# A nanobody against the edge of a mycobacterial hydrolase-like fold

A proline stands at the entrance to an exposed β-strand, with an acidic helix on one side and the end of the C-terminal helix on the other. This is our site on the KANL3/Tex30 alpha/beta hydrolase-like domain-containing protein from Mycobacteriales.

Target sequence: MSSVSEFDVSDDDGGASEDRVVGTLHRPDADPRAVVVLAHGAGANREATILVAVADELCARGLAVARIDLPYRQRRPKGPPSPSGAGRDRDGIRAATAHVGAVVDRDVPVFVGGHSYGGRQASMVAAESPGLVDGLILTSYPLHPPGKPDRLRTEHFPEIDCGVVVVHGASDPFATHDELVAALELVPGPTTLVEIAGVGHDLRPDRKPVAALTGDAVFAALF

Starting nanobody: QVQLVESGGGLVQPGGSLRLSCAASGFTISSYYMTWVRQAPGKGPEWIATILNNGNILYDDSTKGRFTISRDNAKNTLYLQMTSLKPEDTALYYCAKDNILVIGGDRLNFDYRGPGTQVTVSS

Predicted starting complex, target first:
């Protein structure tokens, strides 16, 4: 039977730890085929429906999956992150990744990702930390602010050196399909875009087979 | 210079078989998603199968079980083995090199495509 456990870790990269990351680890019954760390969007936490749905699905398929509360959530129990804190949120993703890797203690691929803001931070971790991340799983990547299509959040895309899976709701105001296709061409390697008809930014995993389609894409593209 | 050149098409009776080849030059096919697409006269392009850079394969349901995609990395060549051919398989068949695979949408994204090879299935 799979299991669920909680963890609370600090960044331990040789300096004084300033922020901590809290998470829930889904562990499959068999030896995990990969380690996955998923971060929530702005205004949410690790209990976001999309994170739970994806974590349950990937764990059922044999992956160890951690859903994390980003460091800013420890400082701010509600509301969005401060832009000045994004670097600490990325440090938290790195710390959670190291912790889960040590707990699983196997030589397996490491995937990071998340929903919206959390996915964006994970993609920046991949770009900033060569060799750390073997694949990205990004739900509702917030390509630009709604109504501001020229304010693209793609500066780091050329530095992503791993496989990328993006799950996109066709009605999401943060990106059109054509905008995402054009943006993903900036990533050096092949990418996979899963489009979900009839939904927007929240993807409605309660009404669409988002988790199953994400799992299919992850196993086709990242393994 | 990137090139894709298809061959192996022709006229075949219903129930027959053909093996299509796609010779690639200017890039390494195992580094990309490689796709077979067909287009019948007056129709939009129809995705058949993709072999991903990691070797995993995805098939469209309409030809699954009858068509098999494969590649020979040493020859830098993509193949489509077609069996149990039907008149509705009549189309221009071409291969494509992709950086992006789209799942769940109707849009096909091609970096490059070949000129294609005609397959005609007629009784």
């Amino acid at each position: 039977m799979s299991s669920v456990s909680e963890f609370d870790v600090s960044d331990d990269d040789g300096g004084a730890s300033e922020d901590r990351v809290v998470g829930t680890l889904h562990r499959p019954d068999a030896d995990p085929r990969a380690v996955v760390v998923l971060a929530h969007g702005a205004g949410a936490n690790r209990e976001a429906t999309i994170l739970v749905a994806v974590a349950d699905e990937l764990c059922a398929r044999g992956l160890a999956v951690a859903r994390i509360d980003l460091p800013y959530r420890q400082r701010r129990p509600k509301g969005p992150p401060s832009p000045s804190g994004a670097g600490r949120d990325r440090d938290g993703i790195r710390a959670a990744t190291a912790h889960v890797g040590a707990v699983v203690d196997r030589d397996v691929p490491v995937f990071v990702g998340g929903h919206s803001y959390g996915g964006r931070q994970a993609s920046m971790v991949a770009a900033e930390s060569p060799g750390l991340v073997d694949g990205l799983i990004l739900t509702s990547y917030p390509l630009h602010p709604p109504g501001k299509p020229d304010r693209l959040r793609t500066e780091h895309f050329p530095e992503i050196d791993c496989g990328v899976v993006v799950v996109h709701g066709a009605s999401d105001p943060f990106a059109t399909h054509d905008e995402l296709v054009a943006a993903l061409e900036l990533v050096p390697g092949p990418t996979t875009l899963v489009e979900i008809a009839g939904v927007g930014h929240d993807l409605r995993p309660d009404r669409k087979p988002v988790a199953a389609l994400t799992g299919d894409a992850v196993f086709a593209a990242l393994f | 210079q990137v090139q894709l050149v298809e061959s192996g098409g022709g006229l075949v009776q219903p129930g027959g078989s053909l093996r299509l080849s796609c010779a690639a030059s200017g890039f390494t096919i195992s580094s990309y998603y490689m796709t077979w697409v067909r287009q019948a006269p007056g129709k939009g392009p129809e995705w058949i199968a993709t072999i991903l850079n990691n070797g995993n394969i995805l098939y469209d349901d309409s030809t699954k079980g009858r068509f098999t995609i494969s590649r020979d990395n040493a020859k830098n060549t993509l193949y489509l083995q077609m069996t149990s051919l039907k008149p509705e398989d009549t189309a221009l068949y071409y291969c494509a090199k992709d950086n992006i695979l789209v799942i769940g949408g109707d849009r096909l994204n091609f970096d490059y495509r070949g000129p294609g090879t005609q397959v005609t299935v007629s009784s």

All structures here are modeled, so every effect on binding is a prediction rather than a measurement. Numbering is sequential along each chain and follows no antibody scheme.

The proline is target Pro190. The nanobody's CDR3 pairs with the strand that follows, Thr191 through Glu195, while CDR1 rests against the proline and CDR2 meets the helix end at Phe219 through Ala221. Every substitution is in the nanobody, and each mutant is built on and compared with the running best.

## CDR1 and the flank of CDR3

The first mutant changes Ser31, which only grazes target Pro190, to Phe. This is predicted to be neutral, and Ser31 stays. The ring also just brushes the proline, probably sitting too far out to bury useful surface.

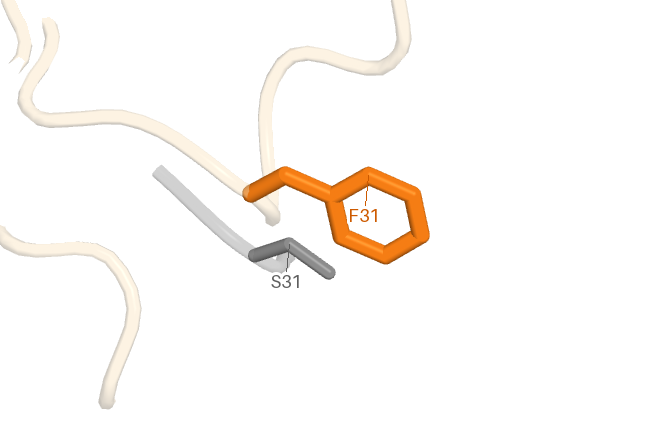
Ser31 to Phe, with the old side chain gray and the new one orange; target residues, blue in the close-ups, are too distant to appear here. Each close-up shows one of several predicted models, with close polar atoms joined by dashes; a bond that most other predictions lack is treated as absent in the text.

Next come Tyr33 to His and Val102 to Ile. Tyr33 lies against target Pro190 and Thr191 and hydrogen-bonds to Thr192, while Val102 touches target His177 and Leu193. The pair is predicted to improve binding and becomes the running best. His33 keeps the proline contact and bonds to the Thr191 backbone, and Ile102 rests on His177. The smaller ring may suit the strand entrance, though this mutant alone cannot assign credit.

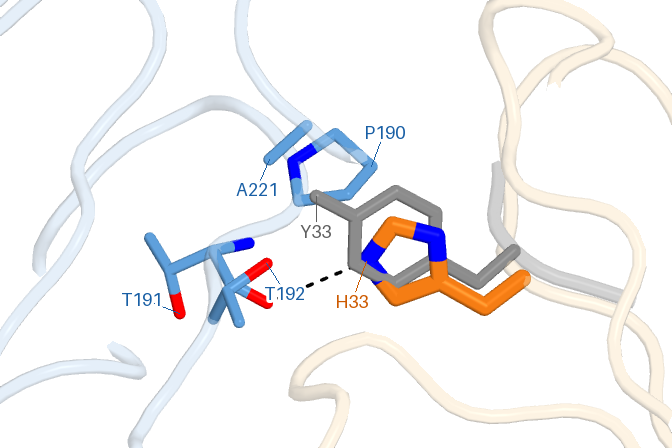
Tyr33 to His, with target Pro190, Thr191, Thr192 and Ala221.

Arg107, which leans on target His177 and forms a salt bridge with Asp178, is changed to Asn. The mutant underperforms in silico and is dropped. Asn107 scarcely reaches His177, and the lost charge pairing is the likely cost.

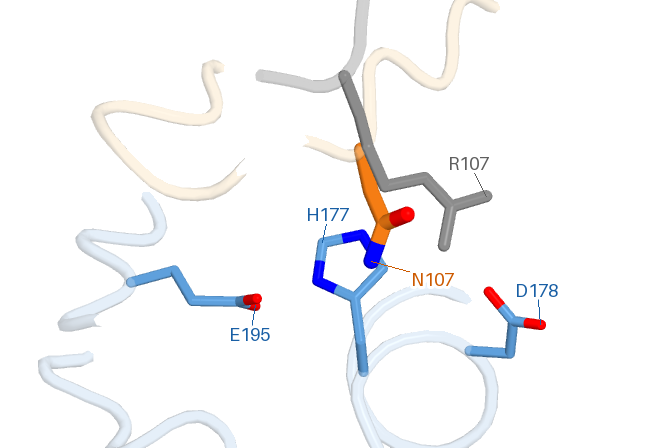
Arg107 to Asn, with target His177, Asp178 and Glu195.

## CDR2 and the C-terminal helix

Asn56 to Gly comes with Leu101 to Ser. Asn56 hydrogen-bonds to the target backbone at Phe219 and Ala220; Leu101 pairs with Thr191 and Leu193 through its main chain and covers Thr192. The combination is predicted to be strongly deleterious and is discarded. No reliable pose emerges, but glycine cannot supply the amide's bonds, and serine would probably leave Thr192 more exposed.

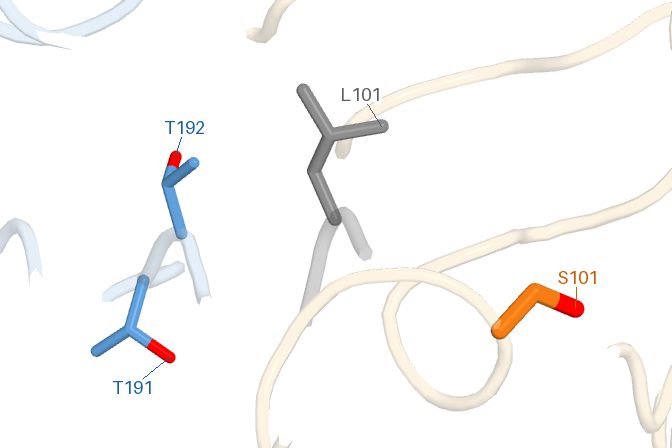
Leu101 to Ser, laid onto the earlier design's pose, with target Thr191 and Thr192.

Tyr32 to Leu and Leu58 to Phe alter a residue that skims target Pro190 and one that sits on Ala220, respectively. This mutant is far inferior by the score and is not kept. Its placement is uncertain, and the modest original contacts do not explain so large a loss.

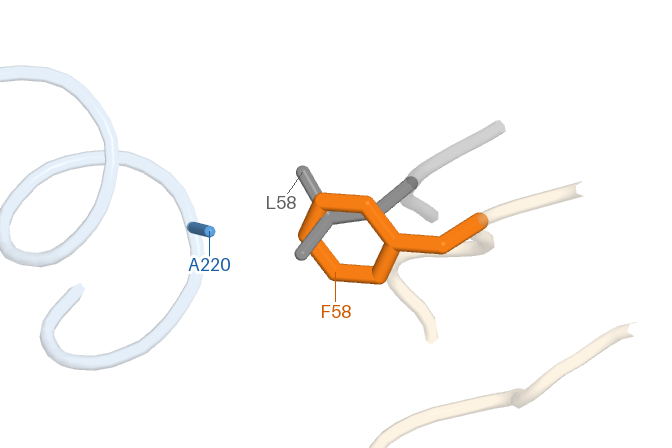
Leu58 to Phe, with target Ala220.

Leu52 to His and Asn54 to Trp both concern target Ala220 and Ala221, where the leucine packs and the asparagine bonds to the backbone. Together they are predicted to impair binding severely, so neither is retained. The model finds no convincing arrangement. Plausibly, this helix end favors aliphatic packing and small amides over rings.

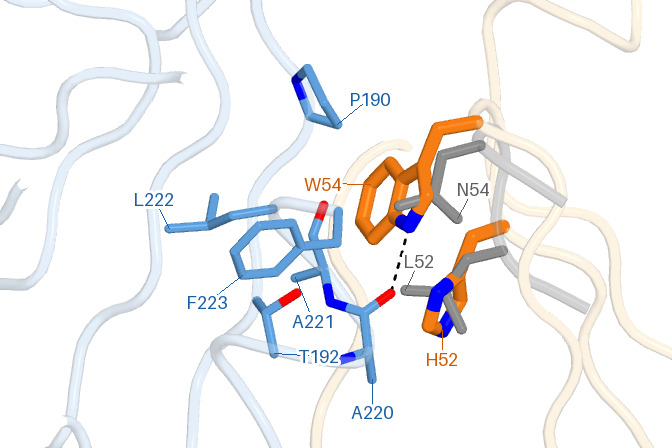
Asn54 to Trp and Leu52 to His, with target Pro190, Thr192 and Ala220 through Phe223.

## The acidic helix and the proline loop

Asn99 to Lys is paired with Asp106 to Glu. Asn99 bonds backbone to backbone with target Thr191, while Asp106 has no lasting contact. The mutant outperforms the running best in silico and replaces it. Lys99 keeps the strand bond, packs against target Glu185 and Gly189, bonds to the backbone of Glu185 and Val187, and forms a salt bridge with Glu185. Glu106 remains unengaged, and Arg107 loses its hold on target His177 and Asp178. An amine reaching carbonyls at the helix end is an attractive explanation, although the substitutions are not tested separately.

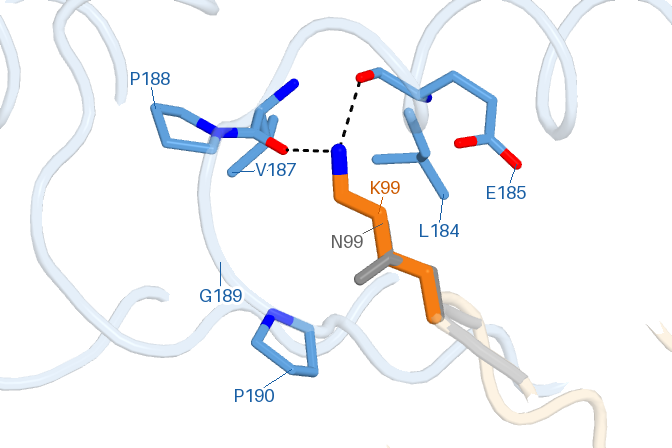
Asn99 to Lys, with target Leu184, Glu185 and Val187 through Pro190.

Asn109, which has no persistent partner on the target, is then changed to His. This is predicted to be beneficial and is carried forward. His109 finds no steady partner either, so direct contacts do not explain the gain. In this model Arg107 again pairs with target Asp178, while Lys99 keeps its hydrogen bonds without the salt bridge.

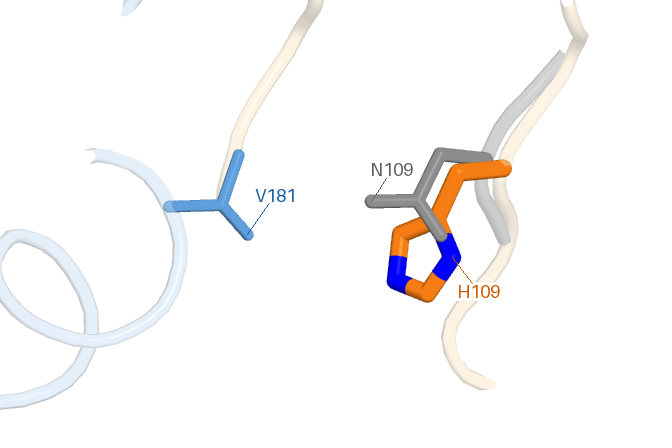
Asn109 to His, with target Val181.

His33 to Asn and Lys99 to Arg change the ring on target Pro190 and the amine at the Glu185 and Val187 backbone. The pair is predicted to be very harmful and is set aside. Arg99 still bonds to that backbone and forms a salt bridge with Glu185, but loses the pairing with Thr191. Asn33 hardly touches Thr191, and nanobody Asn53 and Asn56 lose Pro190 and Phe219, respectively. A salt bridge apparently cannot offset this wider loosening.

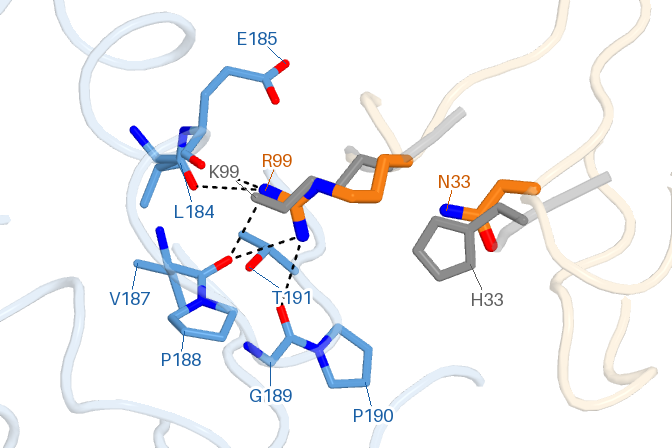
Lys99 to Arg and His33 to Asn, with target Leu184, Glu185 and Val187 through Thr191.

Lys99 to Ile removes the same amine, alongside Gly104 to Arg at a position just within reach of target Glu195. The mutant underperforms badly in silico, leaving the running best unchanged. There is no trustworthy pose. Isoleucine cannot make lysine's side-chain hydrogen bonds, but replacing the glycine could also strain CDR3.

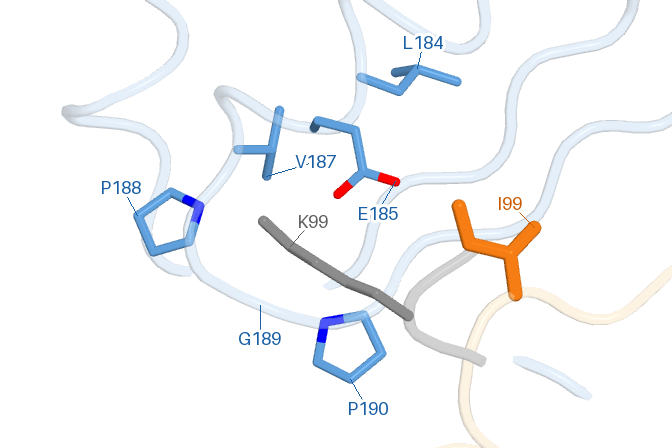
Lys99 to Ile, laid onto the earlier design's pose, with target Leu184, Glu185 and Val187 through Pro190.

## The paired strand and its neighbors

Leu101, whose backbone pairs with target Thr191 and Leu193, is changed to Pro. This substitution is predicted to impair binding greatly and is rejected. Pro101 still covers Thr192 and bonds to Leu193, but the Thr191 bond disappears, as expected for a residue without a backbone NH. Nanobody His33 and Asn53 come away from Pro190 while Leu58 picks up target Asp216, suggesting that the binder shifts once the pairing frays.

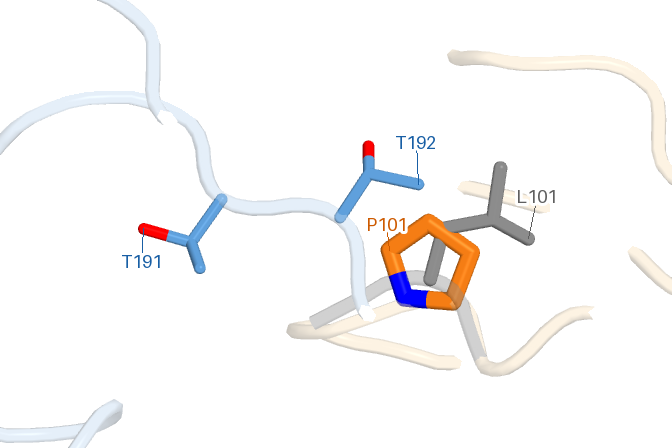
Leu101 to Pro, with target Thr191 and Thr192.

Lys99 to Phe comes with Ile100 to Met. The lysine lies along target Pro188 and Gly189 and bonds to the nearby backbone; the isoleucine nestles against Val181, Leu184 and Glu185. By the score the mutant is far inferior, and it is dropped. It cannot be placed with confidence, and either the missing amine or the loss of compact, branched packing could be responsible.

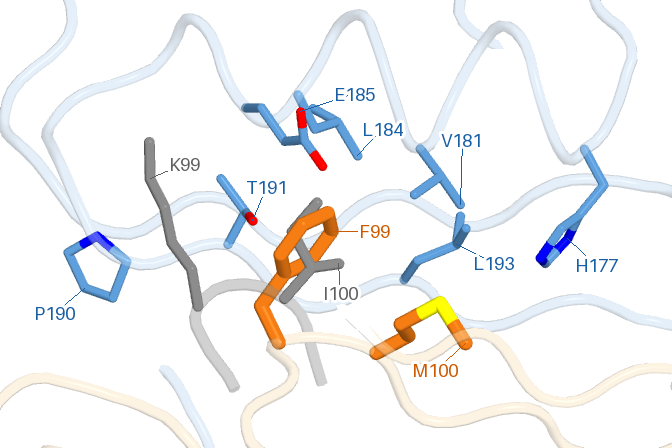
Lys99 to Phe and Ile100 to Met, with target residues including Val181, Leu184, Glu185 and Pro190.

Ile102 to Val restores the starting residue at a position now touching target His177 and Leu193. The reversion is predicted to be harmless but no help, so Ile102 stays. Valine reaches the same partners. The extra carbon seems dispensable, which points to His33 as the source of the earlier gain, albeit in a different background.

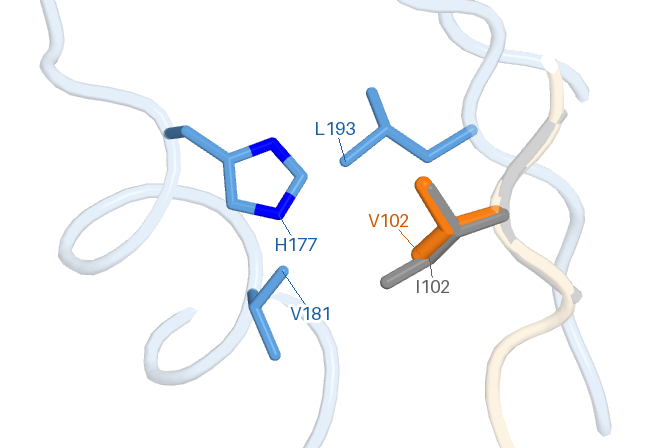
Ile102 to Val, with target His177, Val181 and Leu193.

Asn56 to Gln lengthens the amide bonded to target Phe219 and Ala220, while Ile100 to Tyr enlarges the side chain against Val181, Leu184 and Glu185. The predicted effect is strongly deleterious, and neither is adopted. Without a dependable pose, we can only suspect that one or both sites lack room.

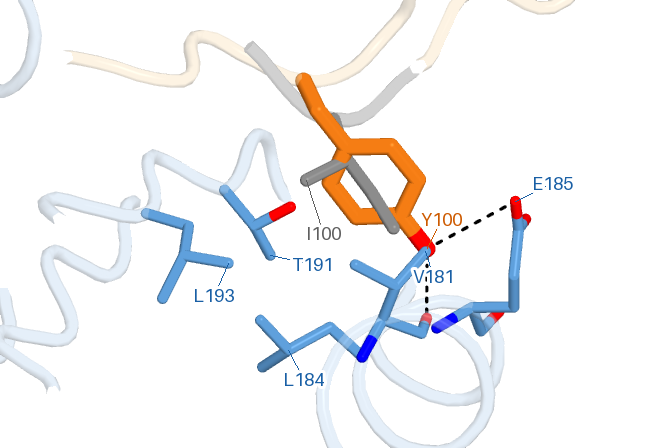
Ile100 to Tyr, with target Val181, Leu184, Glu185, Thr191 and Leu193.

Leu52 to Gly, at the contact with target Ala220 and Ala221, is combined with Gly104 to Arg, beside Glu195. This mutant underperforms by a wide margin in silico and is not kept. Gly52 makes no stable contact, and Ile102 loses target Leu193, although Arg104 reaches target Leu213 and His109 reaches Val181. Lost leucine packing is a plausible cause, but Arg104 appears only in poorly ranked mutants and may contribute.

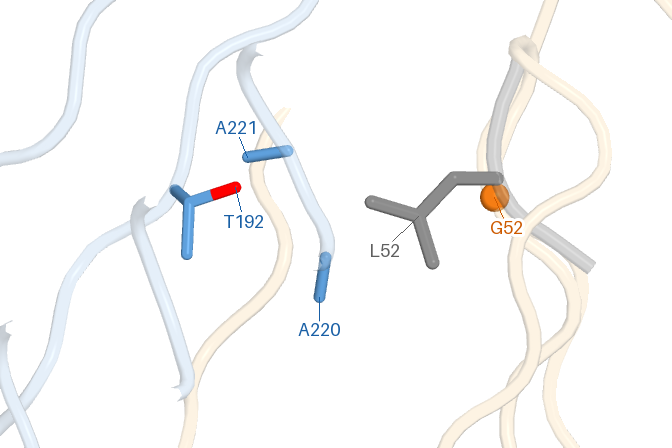
Leu52 to Gly, with target Thr192, Ala220 and Ala221.

## The whole interface

The best design overall carries Tyr33 to His, Asn99 to Lys, Val102 to Ile, Asp106 to Glu and Asn109 to His. It is far superior to the start by the score, and its interface is confidently modeled.

Final nanobody: QVQLVESGGGLVQPGGSLRLSCAASGFTISSYHMTWVRQAPGKGPEWIATILNNGNILYDDSTKGRFTISRDNAKNTLYLQMTSLKPEDTALYYCAKDKILIIGGERLHFDYRGPGTQVTVSS

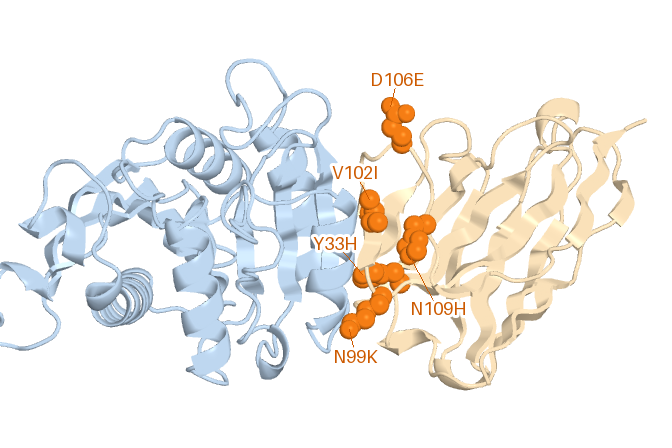
The final complex, with the target pale blue, the nanobody pale orange and the side chains that differ from the start as orange spheres.

The predictions favor a binder whose backbone at positions 99, 101 and 103 pairs with the target strand from Thr191 to Glu195. Aliphatic side chains line this pairing: Ile100, Leu101, Ile103, and either Ile or Val at 102. Along the acidic helix, they favor Lys99 reaching the target backbone and Arg107 facing Asp178. His33 suits the approach to target Pro190, and His109 is preferred for reasons the contacts leave open.

At the target's C-terminal helix, the favored arrangement remains leucines at binder positions 52 and 58 with short amides at 54 and 56, though that evidence comes from paired substitutions. The clearest things to avoid are proline at 101 and losing the arginine at 107. More tentatively, the predictions disfavor hydrophobic residues at 99, longer or bulkier ones at 100, and arginine at 104.